# Substitutions in a nanobody against a bacterial ACB domain-containing protein

Target, a bacterial ACB domain-containing protein: MSDLQARFDQAQIDVKGLSERPANMTLLRLYALYKQGAEGDAHGDKPGFTDIVGRYKFEAWEGLKGTLQDEAKQKYIDLVEELKSGATT

Starting nanobody, numbered sequentially rather than by an antibody scheme: QWQLVESGGGLVQAGGSLRLSCTASGRTPGIELIGWYRQTAGNEREWVAFIDDDGRILYADSVKGRFTISRDNAKNTVYLQMNSLKPEDTAVYYCARIFIPIDGGKGTIYWGQGTPVTVSS

Backbone model:
């Protein structure tokens, strides 16, 4: 496991322990960065006409198309650290 | 309680317009989407248009360019302007308020009572 991967995994744990809930835009960005880091560019079937929640999340992930997986992992880690320190919401 | 008050709807000729409104009270702790599903007899409800707290909008392909969703935060009200209506748009339109858990799982949907829309040819 690379050092970056270990830090990415730890950030996923840390985000669940935050004392204050992040703002809605930040939560969506965390989700999209997680997907891009873990799985790369958006792929698979888009959610269907009955699943607006899935479609909303898929479009956020799709918006990161072209971001390298390691770059997305580093951005995710950075965002979680900012949340832990109170530098952002 | 999560209450949704809907208005609008009715009977209109093809090519006409209608405006639906939906006023929501209370707040959810997650990302909130508010908008409309629609349903024809014998079919599942399908999403039509939704808007989030930050103004991000999603439209179903079948209504893009014809329907416009907007939000008046001061009134806690969302509007669906439906232009260039077709007989295929005939359905019961349900305002829906959706809480999205970002960490996975399905959202929770709170439904309005439904507003009938009939588009005659």

All structures and outcomes were computed rather than measured, and real binding may differ.

## P29Y and L58D

The first candidate replaced P29 in CDR1, which had no consistent contact, and L58 in CDR2, which lay against target R55, Y56 and E59. The predicted effect on binding was strongly unfavorable. No reliable complex emerged, perhaps because aspartate removed nonpolar surface and brought a like charge near target E59.

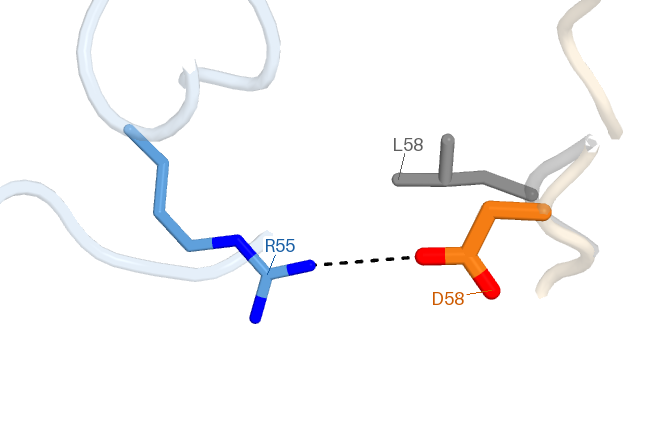
L58D near target R55, with the parent superimposed (old side chain gray, new orange, target blue). Dashes in these pictures mark polar contacts in a single prediction; a bond that most other predictions lack is treated as absent in the text.

## L33I and F50M

L33 in CDR1 rested on target Y56, and F50 in CDR2 on target I52. Relative to the parent, L33I with F50M was predicted to bind much worse. Its placement was uncertain. Both substitutions preserved hydrophobicity, suggesting that shape mattered at one or both sites.

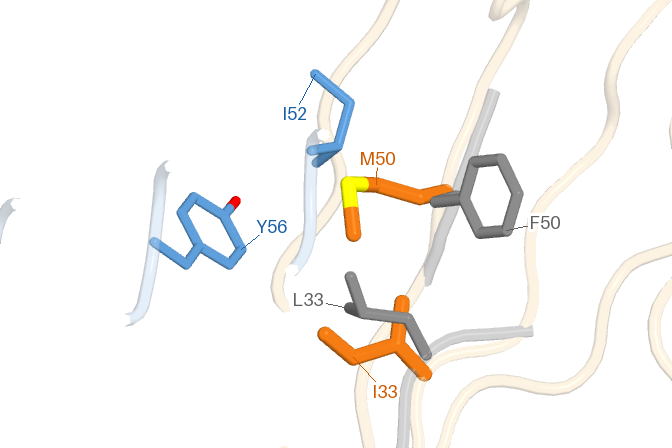
L33I and F50M near target I52 and Y56, with the parent superimposed.

## G30L and G104A

G30 in CDR1 grazed target N24, while G104 in CDR3 had no regular partner. With G30L and G104A, the modelled grip was much tighter, and this candidate became the parent.

L30 made no consistent contact, and A104 only brushed target K57. Elsewhere, binder L33 gained packing on target N24, binder F50 reached target Y56, and framework Y37 added a hydrogen bond to the target's I52 backbone. Binder I31 lost its packing, and binder D52 its hydrogen bond to target Y56. Replacing flexible glycines may have favored loop conformations that seated the neighboring residues better.

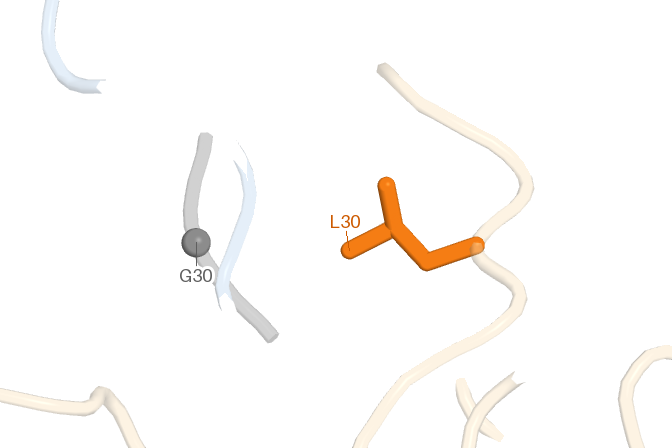
G30L with the parent superimposed and no target residue near enough to draw.

## D52E and G105E

D52 in CDR2 touched target M25 and Y56, and the backbone of G105 in CDR3 hydrogen-bonded to target K57. Changing both to glutamate was predicted to be highly unfavorable. No dependable pose was found. The longer side chain at 52 may have crowded the interface, or the loop may have needed glycine at 105.

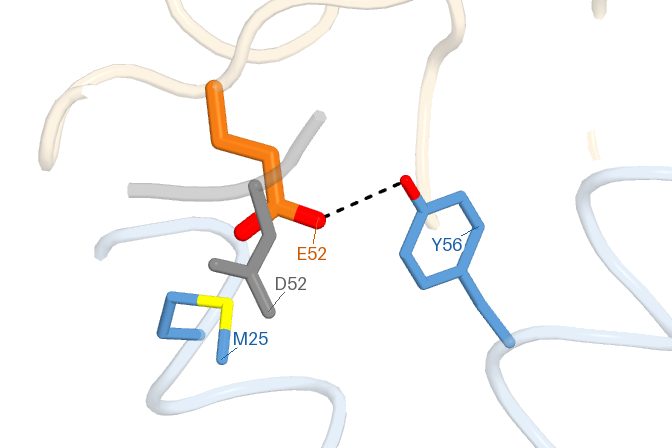
D52E beside target M25 and Y56.

## I98F and I100E

In CDR3, I98 contacted target I52, V53 and Y56, and I100 contacted target N24, L27 and L28. Both backbones hydrogen-bonded to target N24, and that of I100 also to target R21. Compared with the parent, I98F with I100E was expected to bind far worse. The candidate could not be placed reliably. A charge beside two target leucines was plausibly costly, although bulk at 98 may have contributed.

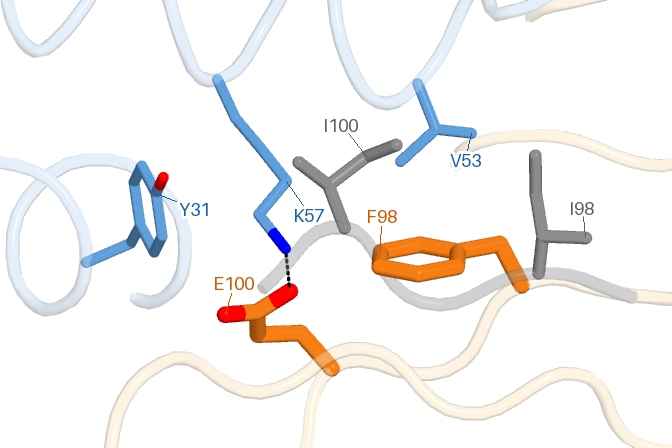
I98F and I100E near target Y31, V53 and K57, with the parent superimposed.

## I98V and I100F

The same isoleucines, on their nonpolar patches around target I52 and L28, became valine and phenylalanine. The predicted grip was looser than before.

The backbone hydrogen bonds survived, but V98 lost its packing, and F100 left target L27 while reaching M25, V53 and Y56. Binder L33, D52 and D53 also lost contacts. The ring apparently took over some of the surface vacated at 98 without making up for these losses.

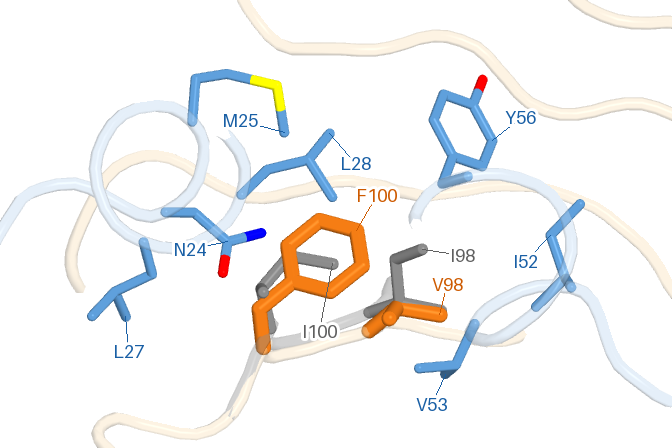
I98V and I100F among target N24, M25, L27, L28, I52, V53 and Y56.

## I51T and D53E

In CDR2, I51 skimmed target Y56 and D53 lay against target M25. Together, I51T and D53E were about neutral for predicted binding, and the parent was retained.

Both new residues touched those partners lightly. Binder E32 gained packing and a hydrogen bond at target N24, possibly offsetting packing lost by binder D52 and I98.

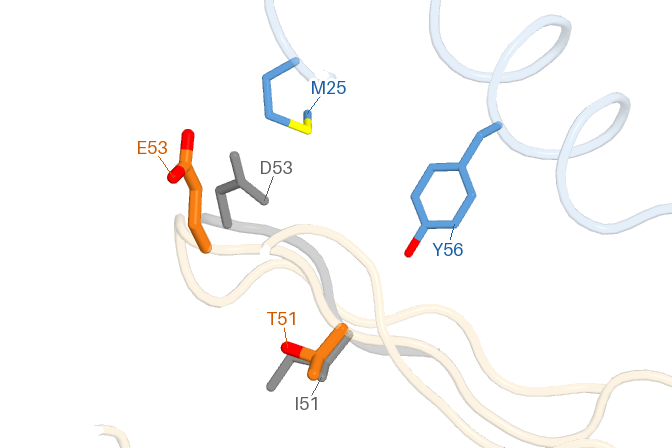
I51T and D53E beside target M25 and Y56.

## D53E and D103S

D53, against target M25, again became glutamate, while D103 in CDR3, which grazed target K57, became serine. This candidate was predicted to bind better than the parent and replaced it.

E53 kept the packing on target M25, and S103 brushed target K16 and K57. These small differences did not explain the gain, and neither substitution could be credited alone.

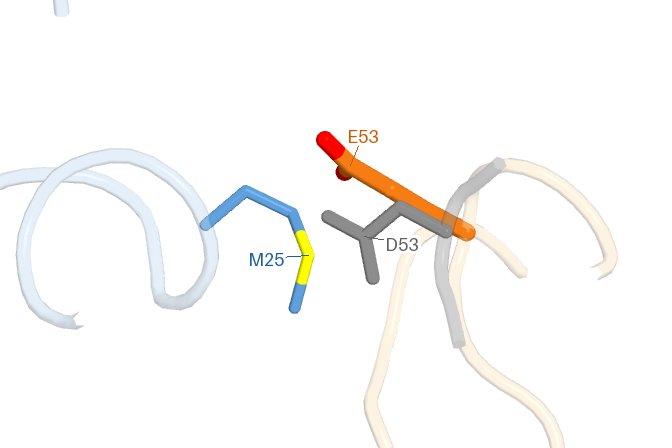
D53E beside target M25.

## R56Y and S103D

R56 in CDR2 made glancing contact with target Y56, as S103 did with target K16 and K57. The computed grip with R56Y and S103D was far looser. No reliable pose remained. Earlier designs had accommodated D103, which cast suspicion on R56Y without isolating it.

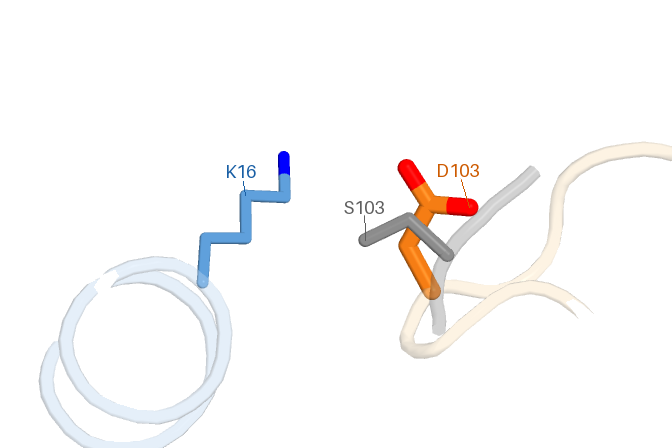
S103D near target K16.

## F50Y and R56M

Binder F50 lay across target I52 and Y56, and binder R56 just reached the latter. Substituting tyrosine and methionine, respectively, was strongly unfavorable in the prediction. The binding arrangement was unresolved. A hydroxyl may have suited the nonpolar contact poorly, or the arginine's charge may have mattered.

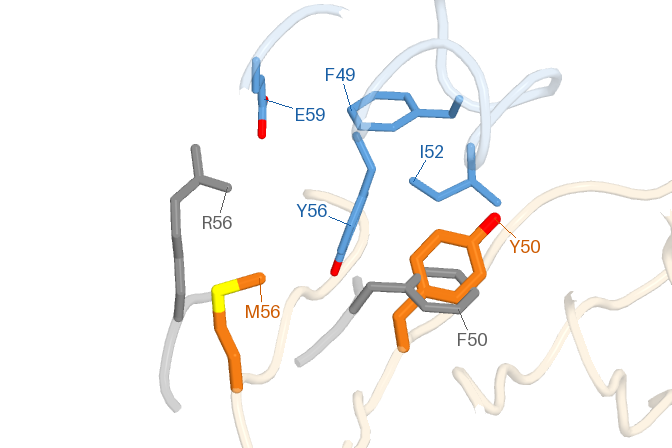
F50Y and R56M among target F49, I52, Y56 and E59.

## L33F and I98L

Binder L33 touched target N24 and Y56, while binder I98 met target I52 and hydrogen-bonded to target N24. Relative to the parent, L33F with I98L was expected to bind much worse.

F33 contacted target M25, L28 and Y56, and L98 added target V53. However, framework Y37 and W47 lost their hydrogen bonds to the target backbone at F49, T50 and I52. The new packing may have displaced the framework from this stretch.

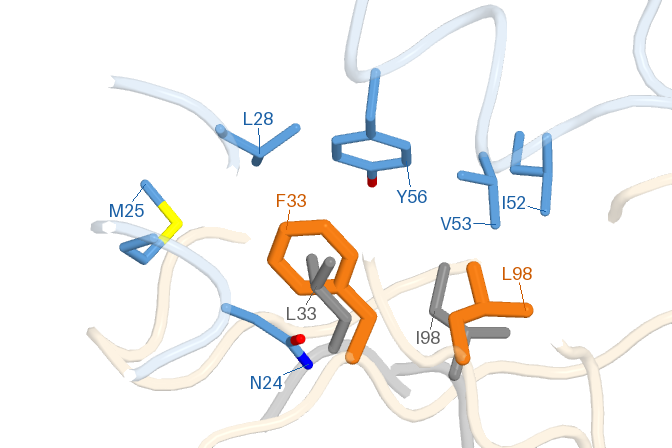
L33F and I98L among target N24, M25, L28, I52, V53 and Y56.

## F99L and I100F

In CDR3, F99 leaned on target R21, and I100 packed against target N24, L27 and L28. With F99L and I100F, the predicted grip was about as tight as before, and the parent stayed.

The pose shifted, leaving L99 without a steady partner and F100 on target V53 and Y56. The backbone hydrogen bonds at 100 disappeared, along with some contacts elsewhere. New ones from binder P29 to target R21 and N24, and from binder L30 to target N24, may have compensated.

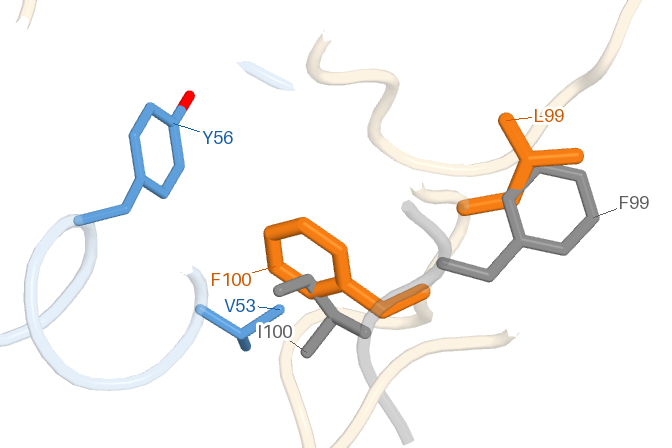
F99L and I100F with target V53 and Y56 and the parent superimposed.

## L58F and I100L

Binder L58 rested on target Y56, and binder I100 on target N24, L27 and L28. The computed effect of L58F with I100L was highly unfavorable. No trustworthy complex resulted, possibly because the ring was too bulky at 58 or leucine's different branching fitted poorly at 100.

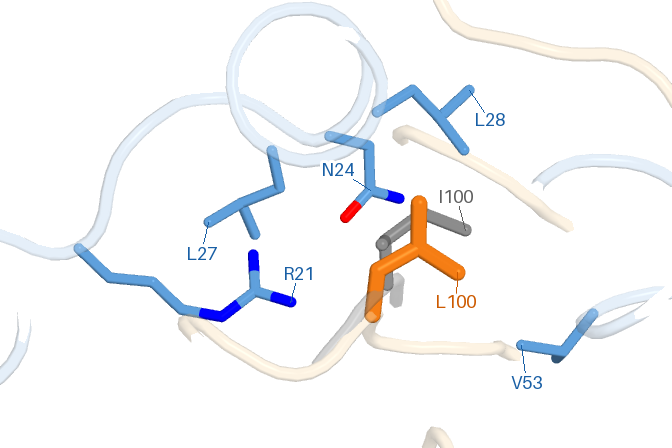
I100L among target R21, N24, L27, L28 and V53.

## F50L and I100A

Both substitutions shrank binder side chains: F50 had covered target I52 and Y56, and I100 target N24, L27 and L28. The candidate was predicted to bind far worse than the parent. Its position was undetermined, plausibly because too little nonpolar surface remained at one or both patches.

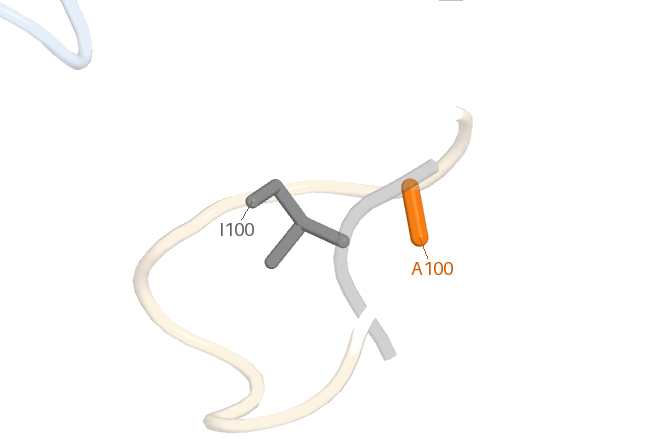
I100A with the parent superimposed and no target residue within drawing range.

## L33T and F99N

Smaller polar residues replaced binder L33, which touched target N24 and Y56, and binder F99, which touched target R21. The modelled grip was much looser. No pose was reliable, and the loss of hydrophobic packing offered a likely explanation.

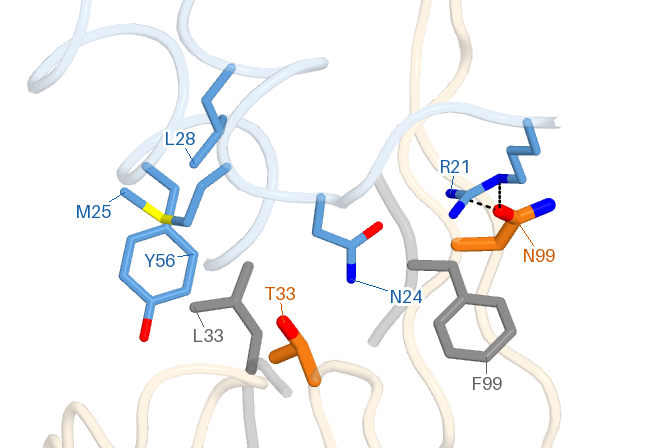
L33T and F99N among target R21, N24, M25, L28 and Y56.

## D52L and I102Y

D52 in CDR2 contacted target M25, and I102 in CDR3 contacted target L27. D52L with I102Y was strongly unfavorable for predicted binding.

L52 added target Y56, Y102 added target V15, R21 and P22, and binder I100 reached target V53. Framework Y37, however, lost its hydrogen bond to target I52. That bond had also vanished in the neutral F99L and I100F candidate, so the contacts did not fully explain the decline.

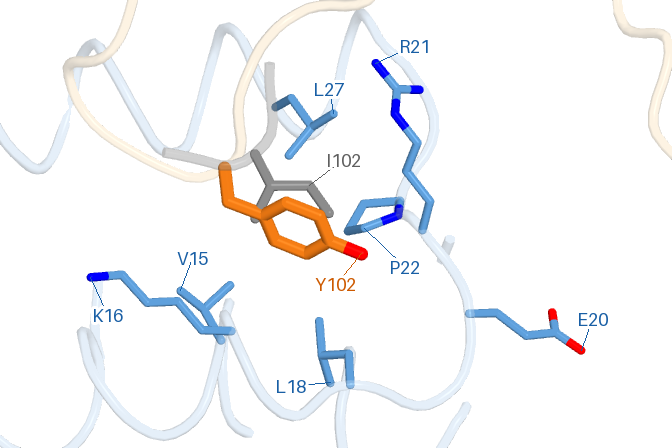
I102Y among target V15, K16, L18, E20, R21, P22 and L27.

## P101A and G105P

Both CDR3 residues engaged target K57, P101 by packing and G105 through a backbone hydrogen bond. Against the parent, P101A with G105P was expected to bind much worse.

P105 kept the hydrogen bond, but A101 left target K57 and only grazed target R21. Lost packing, or loop strain from relocating a proline, could have been responsible.

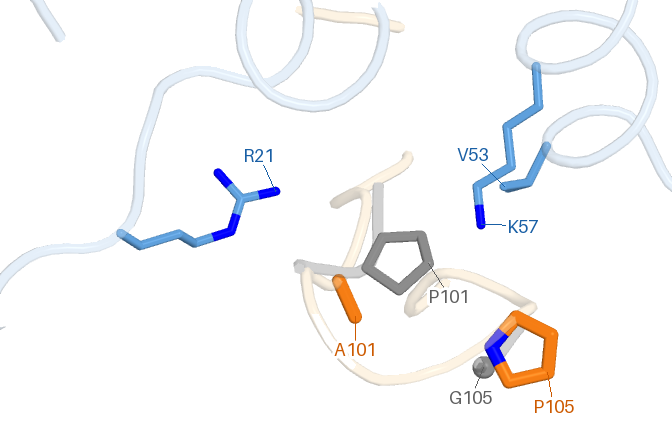
P101A and G105P near target R21, V53 and K57.

## R56I and F99L

Binder R56 lightly touched target Y56, and binder F99 lay against target R21. With R56I and F99L, the predicted grip was far looser. No dependable pose emerged, as in every candidate that replaced R56. The arginine may have mattered more than its slight contact implied, although it was never changed alone.

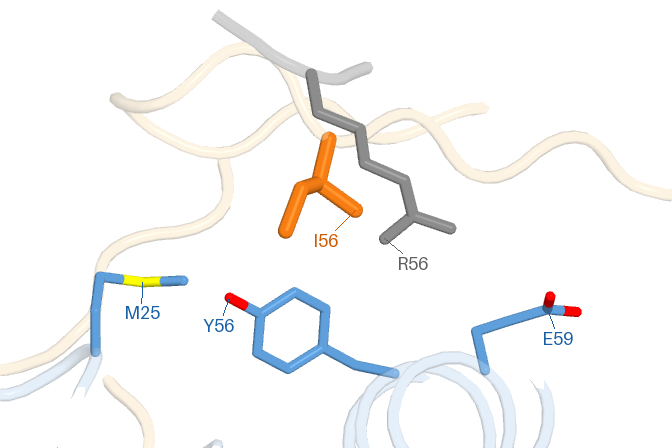
R56I near target M25, Y56 and E59.

## G30L, D53E, D103S and G104A together

The best design came from the eighth candidate. It carried these four substitutions and was predicted to bind far better than the starting nanobody, with a confidently modelled interface.

Final sequence: QWQLVESGGGLVQAGGSLRLSCTASGRTPLIELIGWYRQTAGNEREWVAFIDEDGRILYADSVKGRFTISRDNAKNTVYLQMNSLKPEDTAVYYCARIFIPISAGKGTIYWGQGTPVTVSS

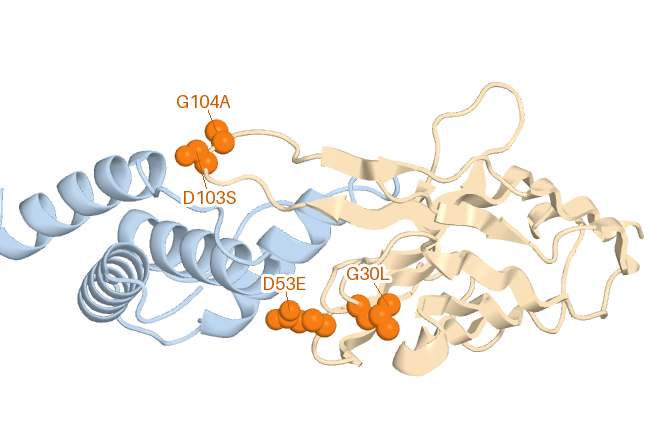
The final complex, with the target pale blue, the binder pale orange and the substituted side chains as orange spheres.

The predictions favored a binder that combined closely fitted nonpolar side chains with hydrogen bonds involving the backbone. Aromatic Y37 and W47 in the framework held the target's F49 to I52 stretch, while the binder's leucines at 33 and 58 and phenylalanine at 50 gathered around target Y56. In CDR3, isoleucines at 98, 100 and 102 covered target I52, L27 and L28, and the backbone bonded to target R21 and N24. Binder F99 met target R21, binder P101 and G105 engaged target K57, and binder D52 and E53 lay against target M25.

The predicted gains came from peripheral pairs: leucine at 30 with alanine at 104, and glutamate at 53 with serine at 103. Because substitutions were always paired, preferences at single positions remained inferences. Within that limit, the predictions favored keeping binder R56 and avoiding polar, smaller or reshaped side chains in the hydrophobic center, where changes were neutral at best. They also disfavored extra packing that came at the expense of the framework's hydrogen bonds.